# Mutating a nanobody against a Streptomyces ACT domain-containing protein

The target was an ACT domain-containing protein from Streptomyces.

Target sequence: MREATSDEQLHRTLTVTLHHNHGTLCRITAVLNSVGVVALTYATTPGGHATAEILVPGANAARAQAKLRRMVDVTDVT

Starting nanobody, numbered sequentially along the chain: DVQLVESGGGLVHPGGSLRLSCAASGRTSSIVVMGWFRQAPGKDREFVAAINWDDGSTYYADSVQGRFTISRDNDKNSVYLQMNSLKPEDTAVYYCAAFIPRPSNNSLTIKLYWGRGTQVTVSS

The two are predicted to dock like this:
């Protein structure tokens, strides 16, 4: 187990599954206001879907997850 | 391989204005989004504004809506933040952010890059 436990004490990676459309990346960025985004990757997949991996402080993870789950384009956040 | 350089920060009185600039250099073909975040002492980095590179649509945090304007210059790979009606609450280090595809794979993987920041201080 390389990093999961230590990172979750300080930072957590949220994995977001979503439907990709025009402006989705900007909307993700705006939704994550005040959650302390450290890093983000966004990868499109066939069929109009995408996955974002978002690194936030662990203390903010629950709030960030809740904000992301409210987005109409988001199908899952783990 | 990507560098973001911010400029235009400084000290202003409340009600004043500043214009921030950020230039992206290095492997910057196909910028997807550029924008601004800020971090005040003791706080988490927070979103300020972003612009979608393909159609110019803009997004703002509620706290700056109507006072700040983001704009771009596609030819210079640059983004600007015009900040008007500045308040002490706007005091922070302002960071340029850019979403740029990674050039070495066949998938569309887009990574967030950060600049080094420029200080904005709004004080009497």
């Amino acid at each position: 187990m390389r990093e999961a436990t230590s990172d979750e004490q300080l930072h957590r990676t949220l994995t977001v599954t979503l439907h990709h459309n025009h402006g989705t990346l900007c909307r993700i960025t705006a939704v994550l206001n005040s959650v302390g985004v450290v890093a983000l990757t966004y990868a499109t997949t066939p069929g109009g879907h995408a996955t974002a991996e978002i690194l936030v402080p662990g203390a903010n993870a629950a709030r960030a997850q809740a904000k992301l789950r409210r987005m109409v384009d988001v199908t899952d956040v783990t | 391989d990507v560098q973001l350089v911010e400029s235009g920060g400084g000290l202003v009185h409340p009600g004043g204005s500043l214009r921030l600039s950020c230039a992206a250099s290095g492997r910057t073909s196909s910028i997807v989004v550029m924008g601004w975040f800020r971090q005040a002492p003791g706080k988490d980095r927070e979103f300020v504004a972003a612009i979608n590179w393909d159609d110019g649509s803009t997004y703002y945090a509620d706290s700056v809506q109507g006072r700040f304007t983001i704009s771009r210059d596609n030819d210079k790979n640059s983004v600007y933040l015009q900040m008007n009606s500045l308040k002490p609450e706007d005091t922070a280090v302002y960071y340029c952010a850019a979403f740029i595809p990674r050039p070495s794979n066949n998938s569309l993987t887009i990574k967030l890059y950060w600049g080094r920041g420029t200080q904005v201080t709004v004080s009497s």

Nothing was measured in a lab, so every structure and outcome here is a computational prediction.

## Step 1: F99E

In silico, the F99E variant's affinity fell far below that of the starting design, which remained the running best. The binder's F99, in CDR3, had rested against L25 on a target helix and L40 on a target strand. With glutamate there, the complex could not be modelled reliably. Replacing an aromatic ring with a charge between two leucines probably cost hydrophobic contact and added a desolvation penalty.

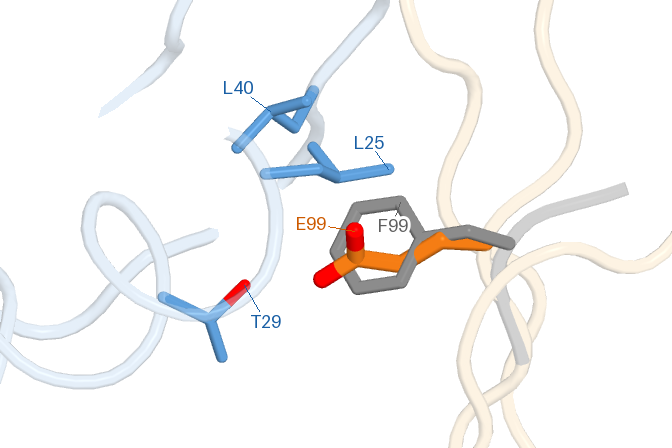
F99E laid onto the earlier design's pose near target L25, T29 and L40, with the old side chain gray, the new one orange and target residues blue. Throughout, dashed lines are the polar contacts of just the one model drawn; the text follows the consensus of the predictions, so the two can differ.

## Step 2: D54N

For the D54N variant, the predicted strength of binding shrank, and the mutation was dropped. Both aspartate and asparagine at this CDR2 position leaned on H22 in a target loop, so the contacts did not explain the difference. The two are nearly the same shape, which suggests that the negative charge was useful near the histidine.

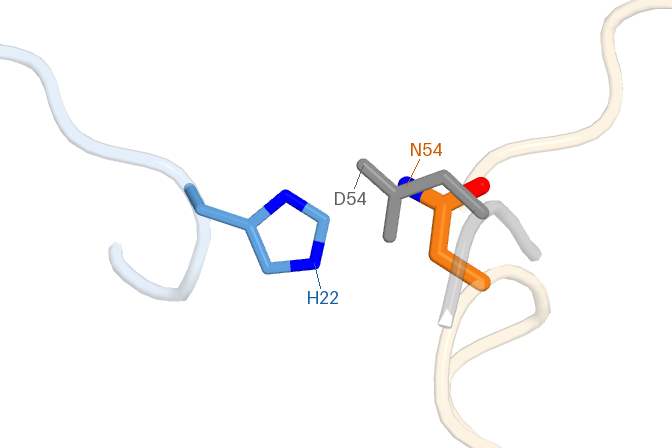
D54N beside target H22.

## Step 3: L112Y

With L112Y, modelled binding worsened greatly. The binder's L112, in CDR3, had paired its backbone with target L40 and lain against A39 and L40, along the target strand. The variant had no dependable placement and was discarded. Tyrosine is longer and more rigid than leucine, and it may have been too bulky to let the backbones meet.

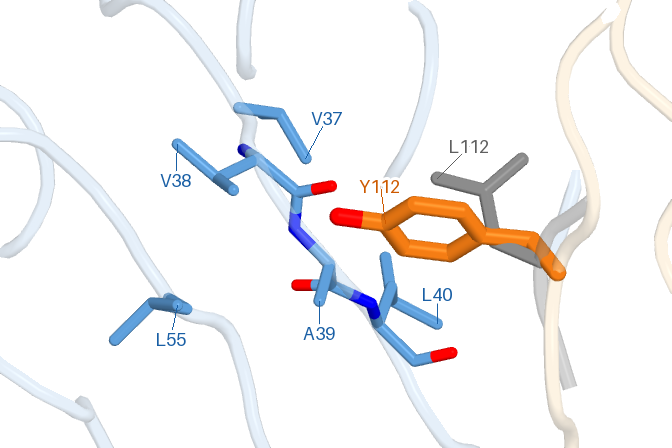
L112Y laid onto the earlier design's pose, with target V37, V38, A39, L40 and L55.

## Step 4: N52P

Under N52P, interaction with the target was predicted to be strongly disfavoured. The binder's N52, in CDR2, had only grazed target H22, G23 and C26, yet the proline variant yielded no trustworthy complex and was set aside. With so little contact to lose, the likelier cause lay within the binder: proline restricts the backbone and removes its NH, which could have distorted CDR2.

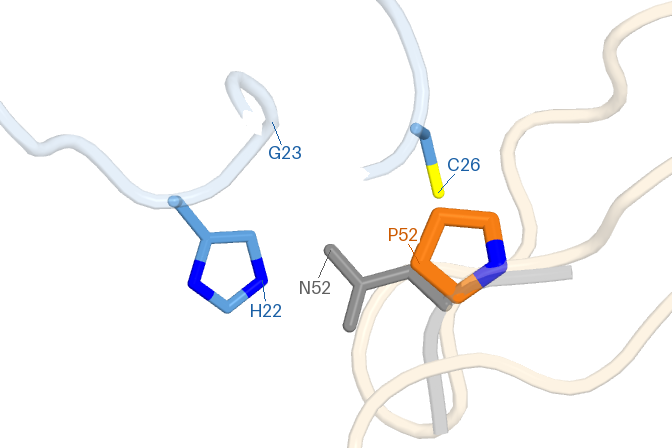
N52P near target H22, G23 and C26.

## Step 5: I110W

Once I110W was in the sequence, predicted affinity was lower. The binder's I110, in CDR3, had touched both target L25 and Y42 while hydrogen bonding to Y42 backbone to backbone. Tryptophan kept the Y42 interactions but lost L25. Binder F37 also parted from target T29, and binder L112 from target A39. The large ring seemed to fit poorly between helix and strand, and isoleucine stayed.

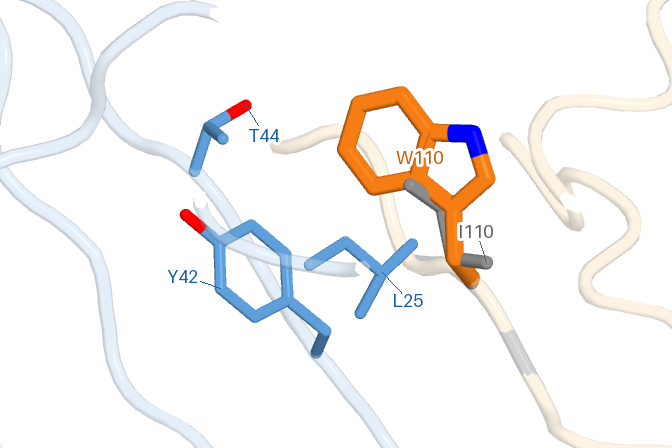
I110W with target L25, Y42 and T44.

## Step 6: N52W

The N52W variant's computed affinity declined steeply relative to the running best, still the starting design. Where the binder's asparagine had brushed target H22, G23 and C26, tryptophan left the binding mode uncertain. Light contact need not mean spare room, and the indole may have crowded the target or the binder's own CDR2.

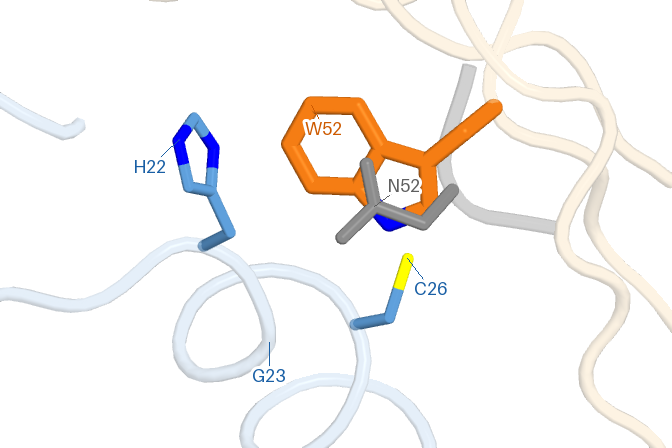
N52W near target H22, G23 and C26.

## Step 7: L108W

For L108W, the modelled strength of binding dropped sharply, so it went no further. The binder's L108, in CDR3, had contributed a backbone hydrogen bond to target T44, at one end of the paired strands. No reliable arrangement emerged with tryptophan. That bond needs no particular side chain, so I suspect the bulky ring disturbed the local shape or approach of CDR3.

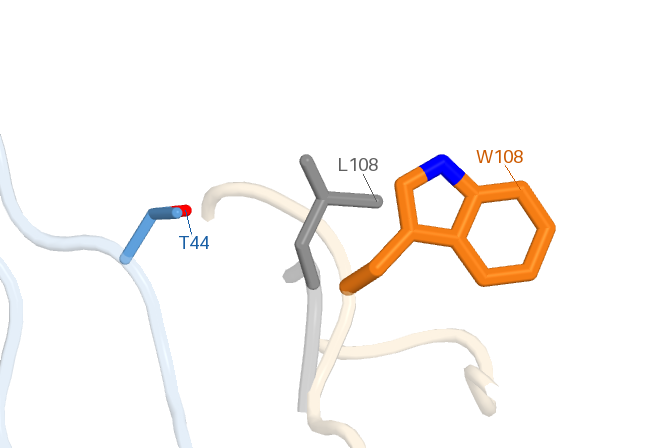
L108W beside target T44.

## Step 8: D54H

D54H made predicted binding much worse and was rejected. The binder's aspartate had sat against target H22, whereas the histidine variant could not be placed with any certainty. Like asparagine, histidine removed the negative charge, and it also added a ring. The two results were consistent with a preference for a small acidic residue here.

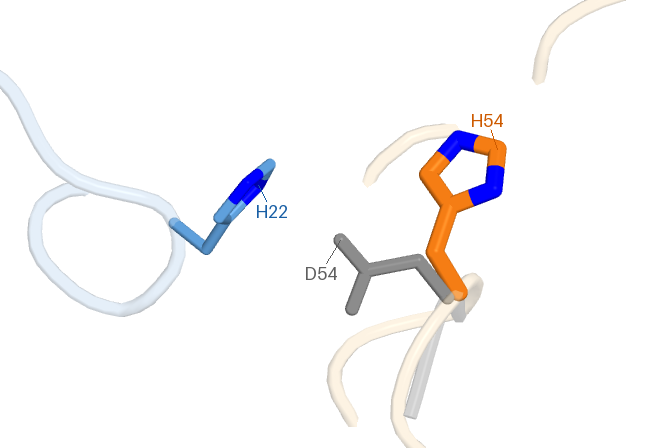
D54H beside target H22.

## Step 9: Y59D

With Y59D, the modelled interaction was heavily disfavoured, and the starting design stood. The binder's Y59, in CDR2, had covered C26 and R27 on the target helix. Aspartate might look like a partner for that arginine, but no credible complex resulted. A short, charged side chain was probably a poor replacement for the nonpolar surface against C26.

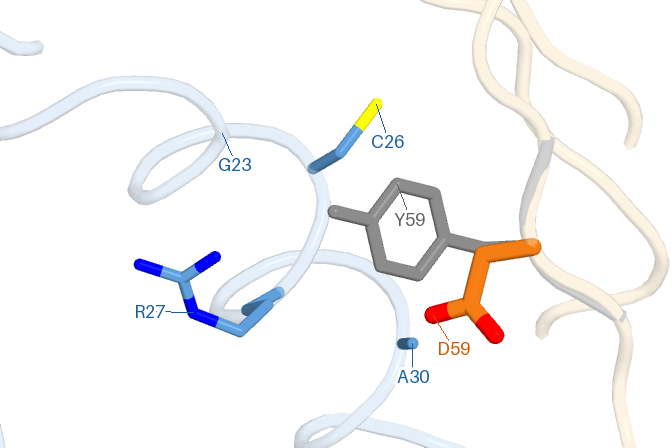
Y59D laid onto the earlier design's pose, with target G23, C26, R27 and A30.

## Step 10: K111V

Once K111V was introduced, predicted affinity was higher, and this variant became the running best. Lysine and valine at this CDR3 position both made only glancing contact with target L40 and T41. Nearby, binder T109 gained contact with target T41. Binder Y59 lost target R27, and the backbone hydrogen bonds from binder R45 to target G36 and from binder L108 to target T44 disappeared.

Those changes did not account for the gain. One possibility is that valine, a β-branched residue that favours strands, helped hold CDR3 in the extended shape needed for pairing.

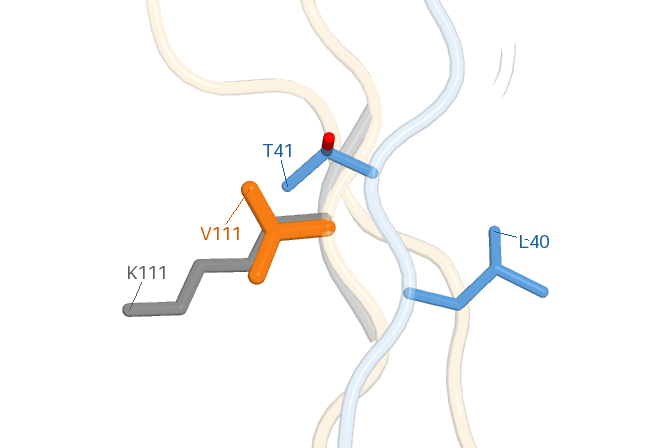
K111V beside target L40 and T41.

## Step 11: I110Y

In silico, the I110Y variant's affinity fell well short of the running best, and it was not kept. Tyrosine preserved the isoleucine's contacts with target L25 and Y42, including the backbone bond. Binder R45 and L108 even regained hydrogen bonds to target G36 and T44, respectively, although binder T109 lost target T41. The contacts offered little reason for so large a drop. As with tryptophan, an aromatic ring may have suited this spot less well than a compact aliphatic group.

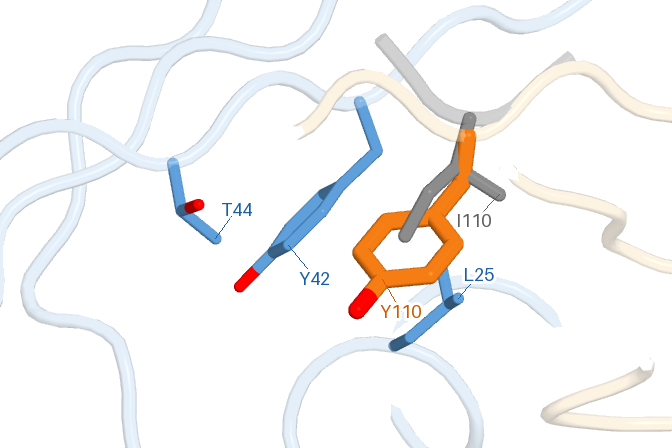
I110Y with target L25, Y42 and T44.

## Step 12: Y59V

For Y59V, the predicted strength of binding persisted at about the same level, and the running best kept its tyrosine. That residue now touched only target C26, and valine did likewise, while framework W114 of the binder picked up target V37. Set beside Y59D, this suggested that nonpolar contact mattered more than the ring itself, although aspartate had been tried before K111V.

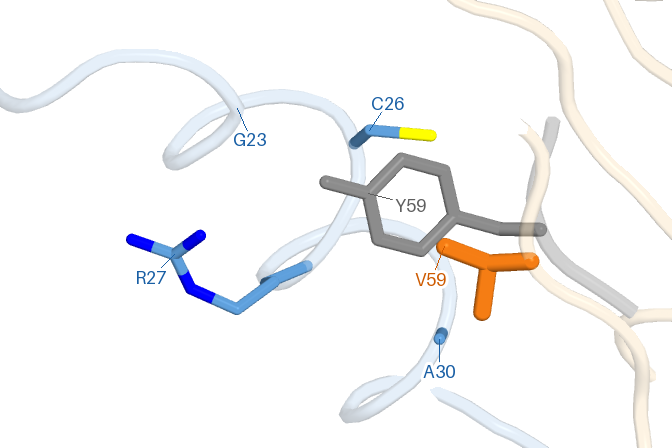
Y59V with target G23, C26, R27 and A30.

## Step 13: V33I

With V33I, modelled binding held roughly steady, so the mutation was not carried forward. Both side chains at this CDR1 position met L25 and C26 on the target helix. Binder L108 recovered its backbone bond to target T44, and binder T109 lost target T41. The hydrophobic patch apparently had room for an extra carbon but gave no clear reward for it.

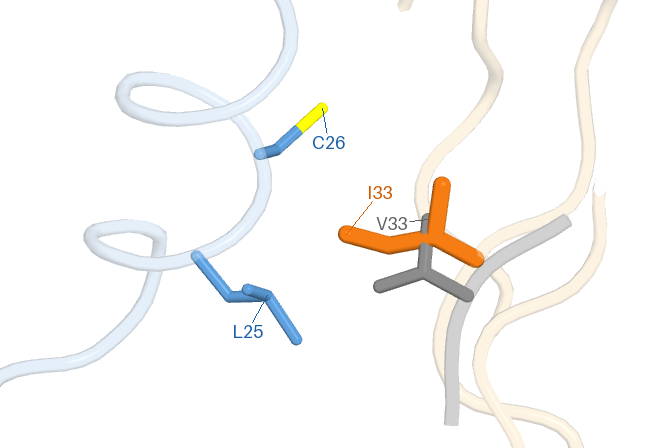
V33I against target L25 and C26.

## Step 14: L108N

Under L108N, interaction with the target was predicted to be favoured, and the mutation joined K111V in the running best. Leucine and asparagine both merely skimmed target Y42, A43 and T44, so no new contact explained the improvement. A smaller, polar residue may have been more comfortable at this lightly engaged position, and asparagine also adopts turn conformations readily. Either idea would fit the poor result with tryptophan.

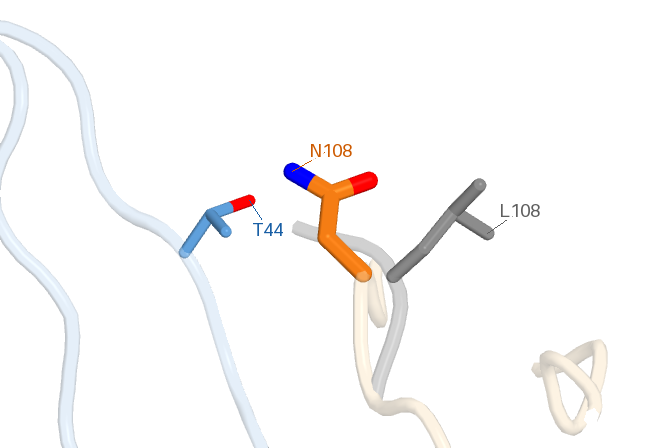
L108N beside target T44.

## Step 15: S57L

Once S57L was added, predicted affinity was essentially unchanged, and serine was retained. The binder's S57, in CDR2, had been at the fringe of target H22, and leucine made no lasting contact with the target. Elsewhere, binder F37 met target T29 and binder N52 hydrogen bonded to target H22, without a net benefit. Position 57 seemed too peripheral for a larger hydrophobic group to help.

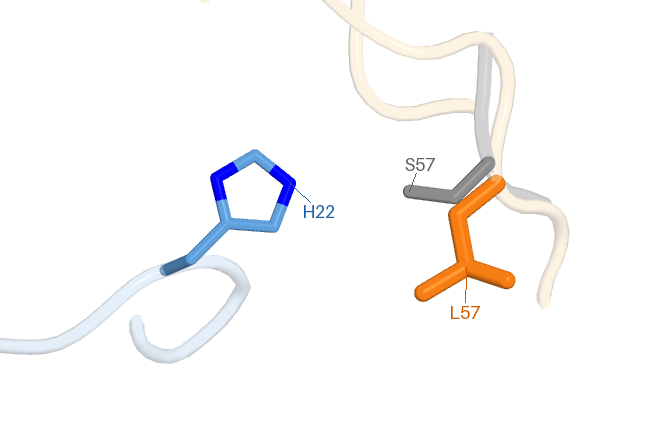
S57L near target H22.

## Step 16: I110Y

The computed affinity of I110Y, now tried alongside both K111V and L108N, declined relative to the running best. Tyrosine kept the backbone bond to target Y42 but lost the isoleucine's side-chain contacts with L25 and Y42. New contacts from binder D44 to target G36 and from binder V111 to target T41 evidently did not compensate. The drop was milder than in step 11, but again pointed to isoleucine as the better fit, and it stayed.

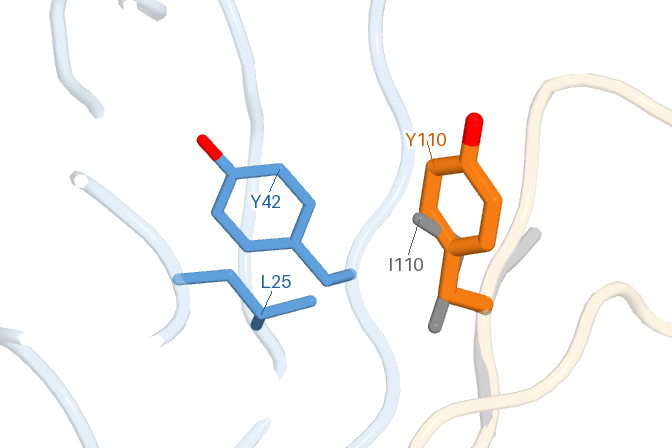
I110Y with target L25 and Y42.

## Step 17: N108F

For N108F, the expected strength of binding shrank drastically, and the variant was discarded. The binder's asparagine had been only loosely in touch with target Y42, A43 and T44, but phenylalanine left no convincing bound structure. This echoed L108W and strengthened the inference that this part of CDR3 could not accommodate a large ring.

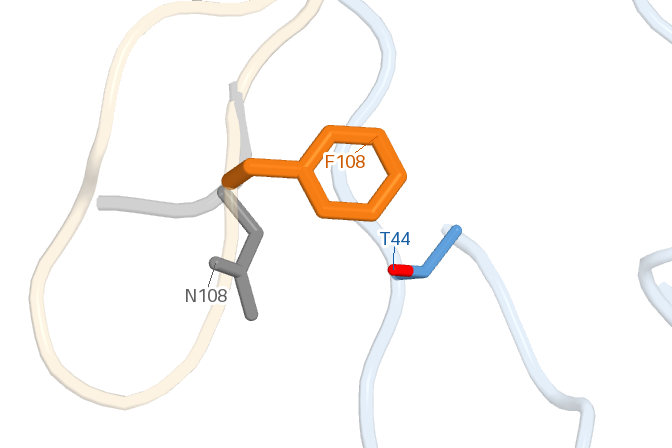
N108F beside target T44.

## Step 18: N108G

N108G left modelled binding about where it was, and the running best kept asparagine. Glycine made the same faint contacts with target Y42, A43 and T44, while binder R45 regained its backbone bond to target G36. Since removing the side chain cost nothing evident, the benefit of asparagine probably came from reduced bulk or backbone preference, with little owed to its amide.

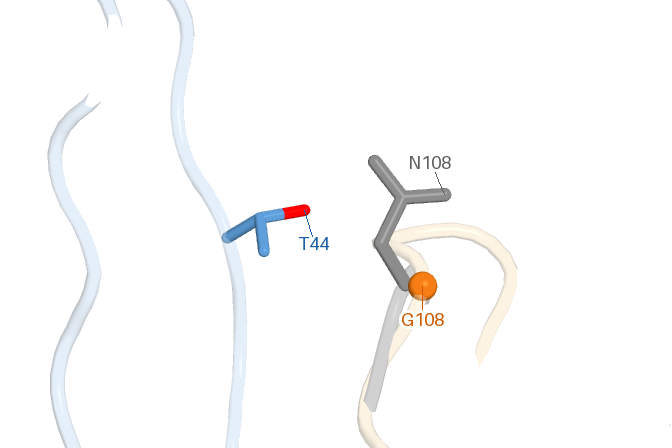
N108G beside target T44.

## Step 19: N52E

With N52E, the modelled interaction was favoured, and the variant became the running best. The binder's asparagine had only grazed target H22, G23 and C26, whereas glutamate settled against C26. Binder R45 gained its backbone bond to target G36, and binder D55 stopped resting on target H22. No salt bridge appeared, so charge could not clearly be credited. Glutamate's flexible reach may have let it meet the helix without the backbone constraint of proline or the bulk of tryptophan.

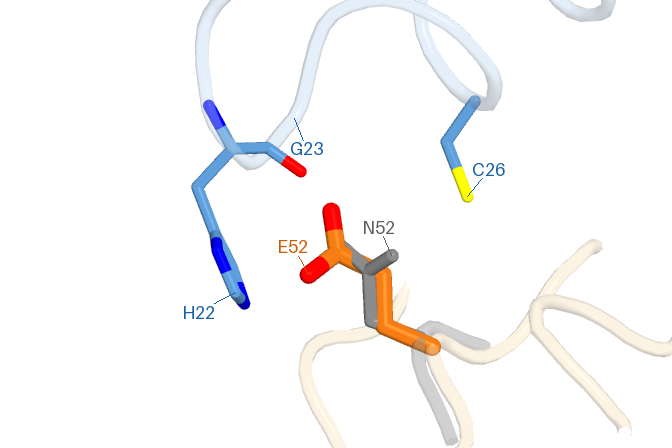
N52E near target H22, G23 and C26.

## The final design and what the predictions favour

The best design overall carried N52E, L108N and K111V. It was predicted to bind far better than the starting nanobody, with a confidently modelled interface.

Final sequence: DVQLVESGGGLVHPGGSLRLSCAASGRTSSIVVMGWFRQAPGKDREFVAAIEWDDGSTYYADSVQGRFTISRDNDKNSVYLQMNSLKPEDTAVYYCAAFIPRPSNNSNTIVLYWGRGTQVTVSS

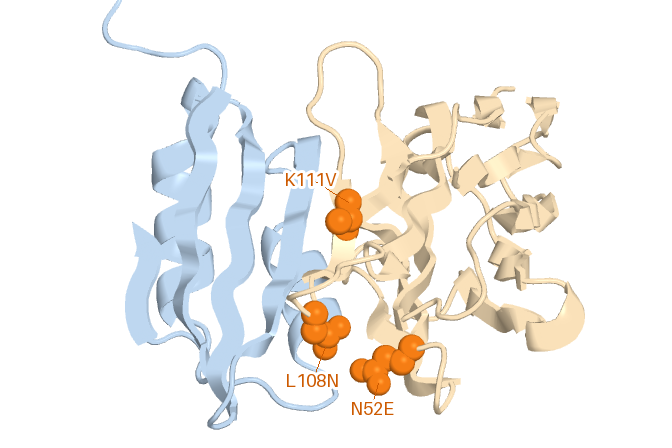
The whole final complex, with the target pale blue, the binder pale orange and the side chains that differ from the start as orange spheres.

The predictions favour a binder that pairs CDR3 with the target strand. In the final model, binder N108, I110 and L112 hydrogen bonded backbone to backbone with target T44, Y42 and L40. Binder T109 lay against target A43, and framework W114 bonded to the backbone of target V38. Along this stretch, the preferred side chains were small at 108 (asparagine or glycine), isoleucine at 110, valine over lysine at 111, and leucine at 112.

Against the target helix, the models favour mostly nonpolar contact. Binder F99 met target L25, T29 and L40, and binder I110 spanned target L25 and Y42. Target C26 was covered by binder positions 33 (valine or isoleucine), 59 (tyrosine or valine) and 52, where glutamate did best. Aspartate was preferred at binder position 54, though that was tested only in the starting design, and its contact with target H22 did not feature in the final model.

The binder's framework supplied the rest. F47 lay against target T29, A30 and N33, E46 hydrogen bonded to target S34, R45 to target G36, and D44 to target N60. These positions were never mutated, so their preferences remain untested.

The predictions argue against acidic residues at binder positions 59 and 99, asparagine or histidine at 54, and proline or tryptophan at 52. Most consistently, they argue against aromatic rings at 108, 110 and 112, where every one tried weakened modelled binding.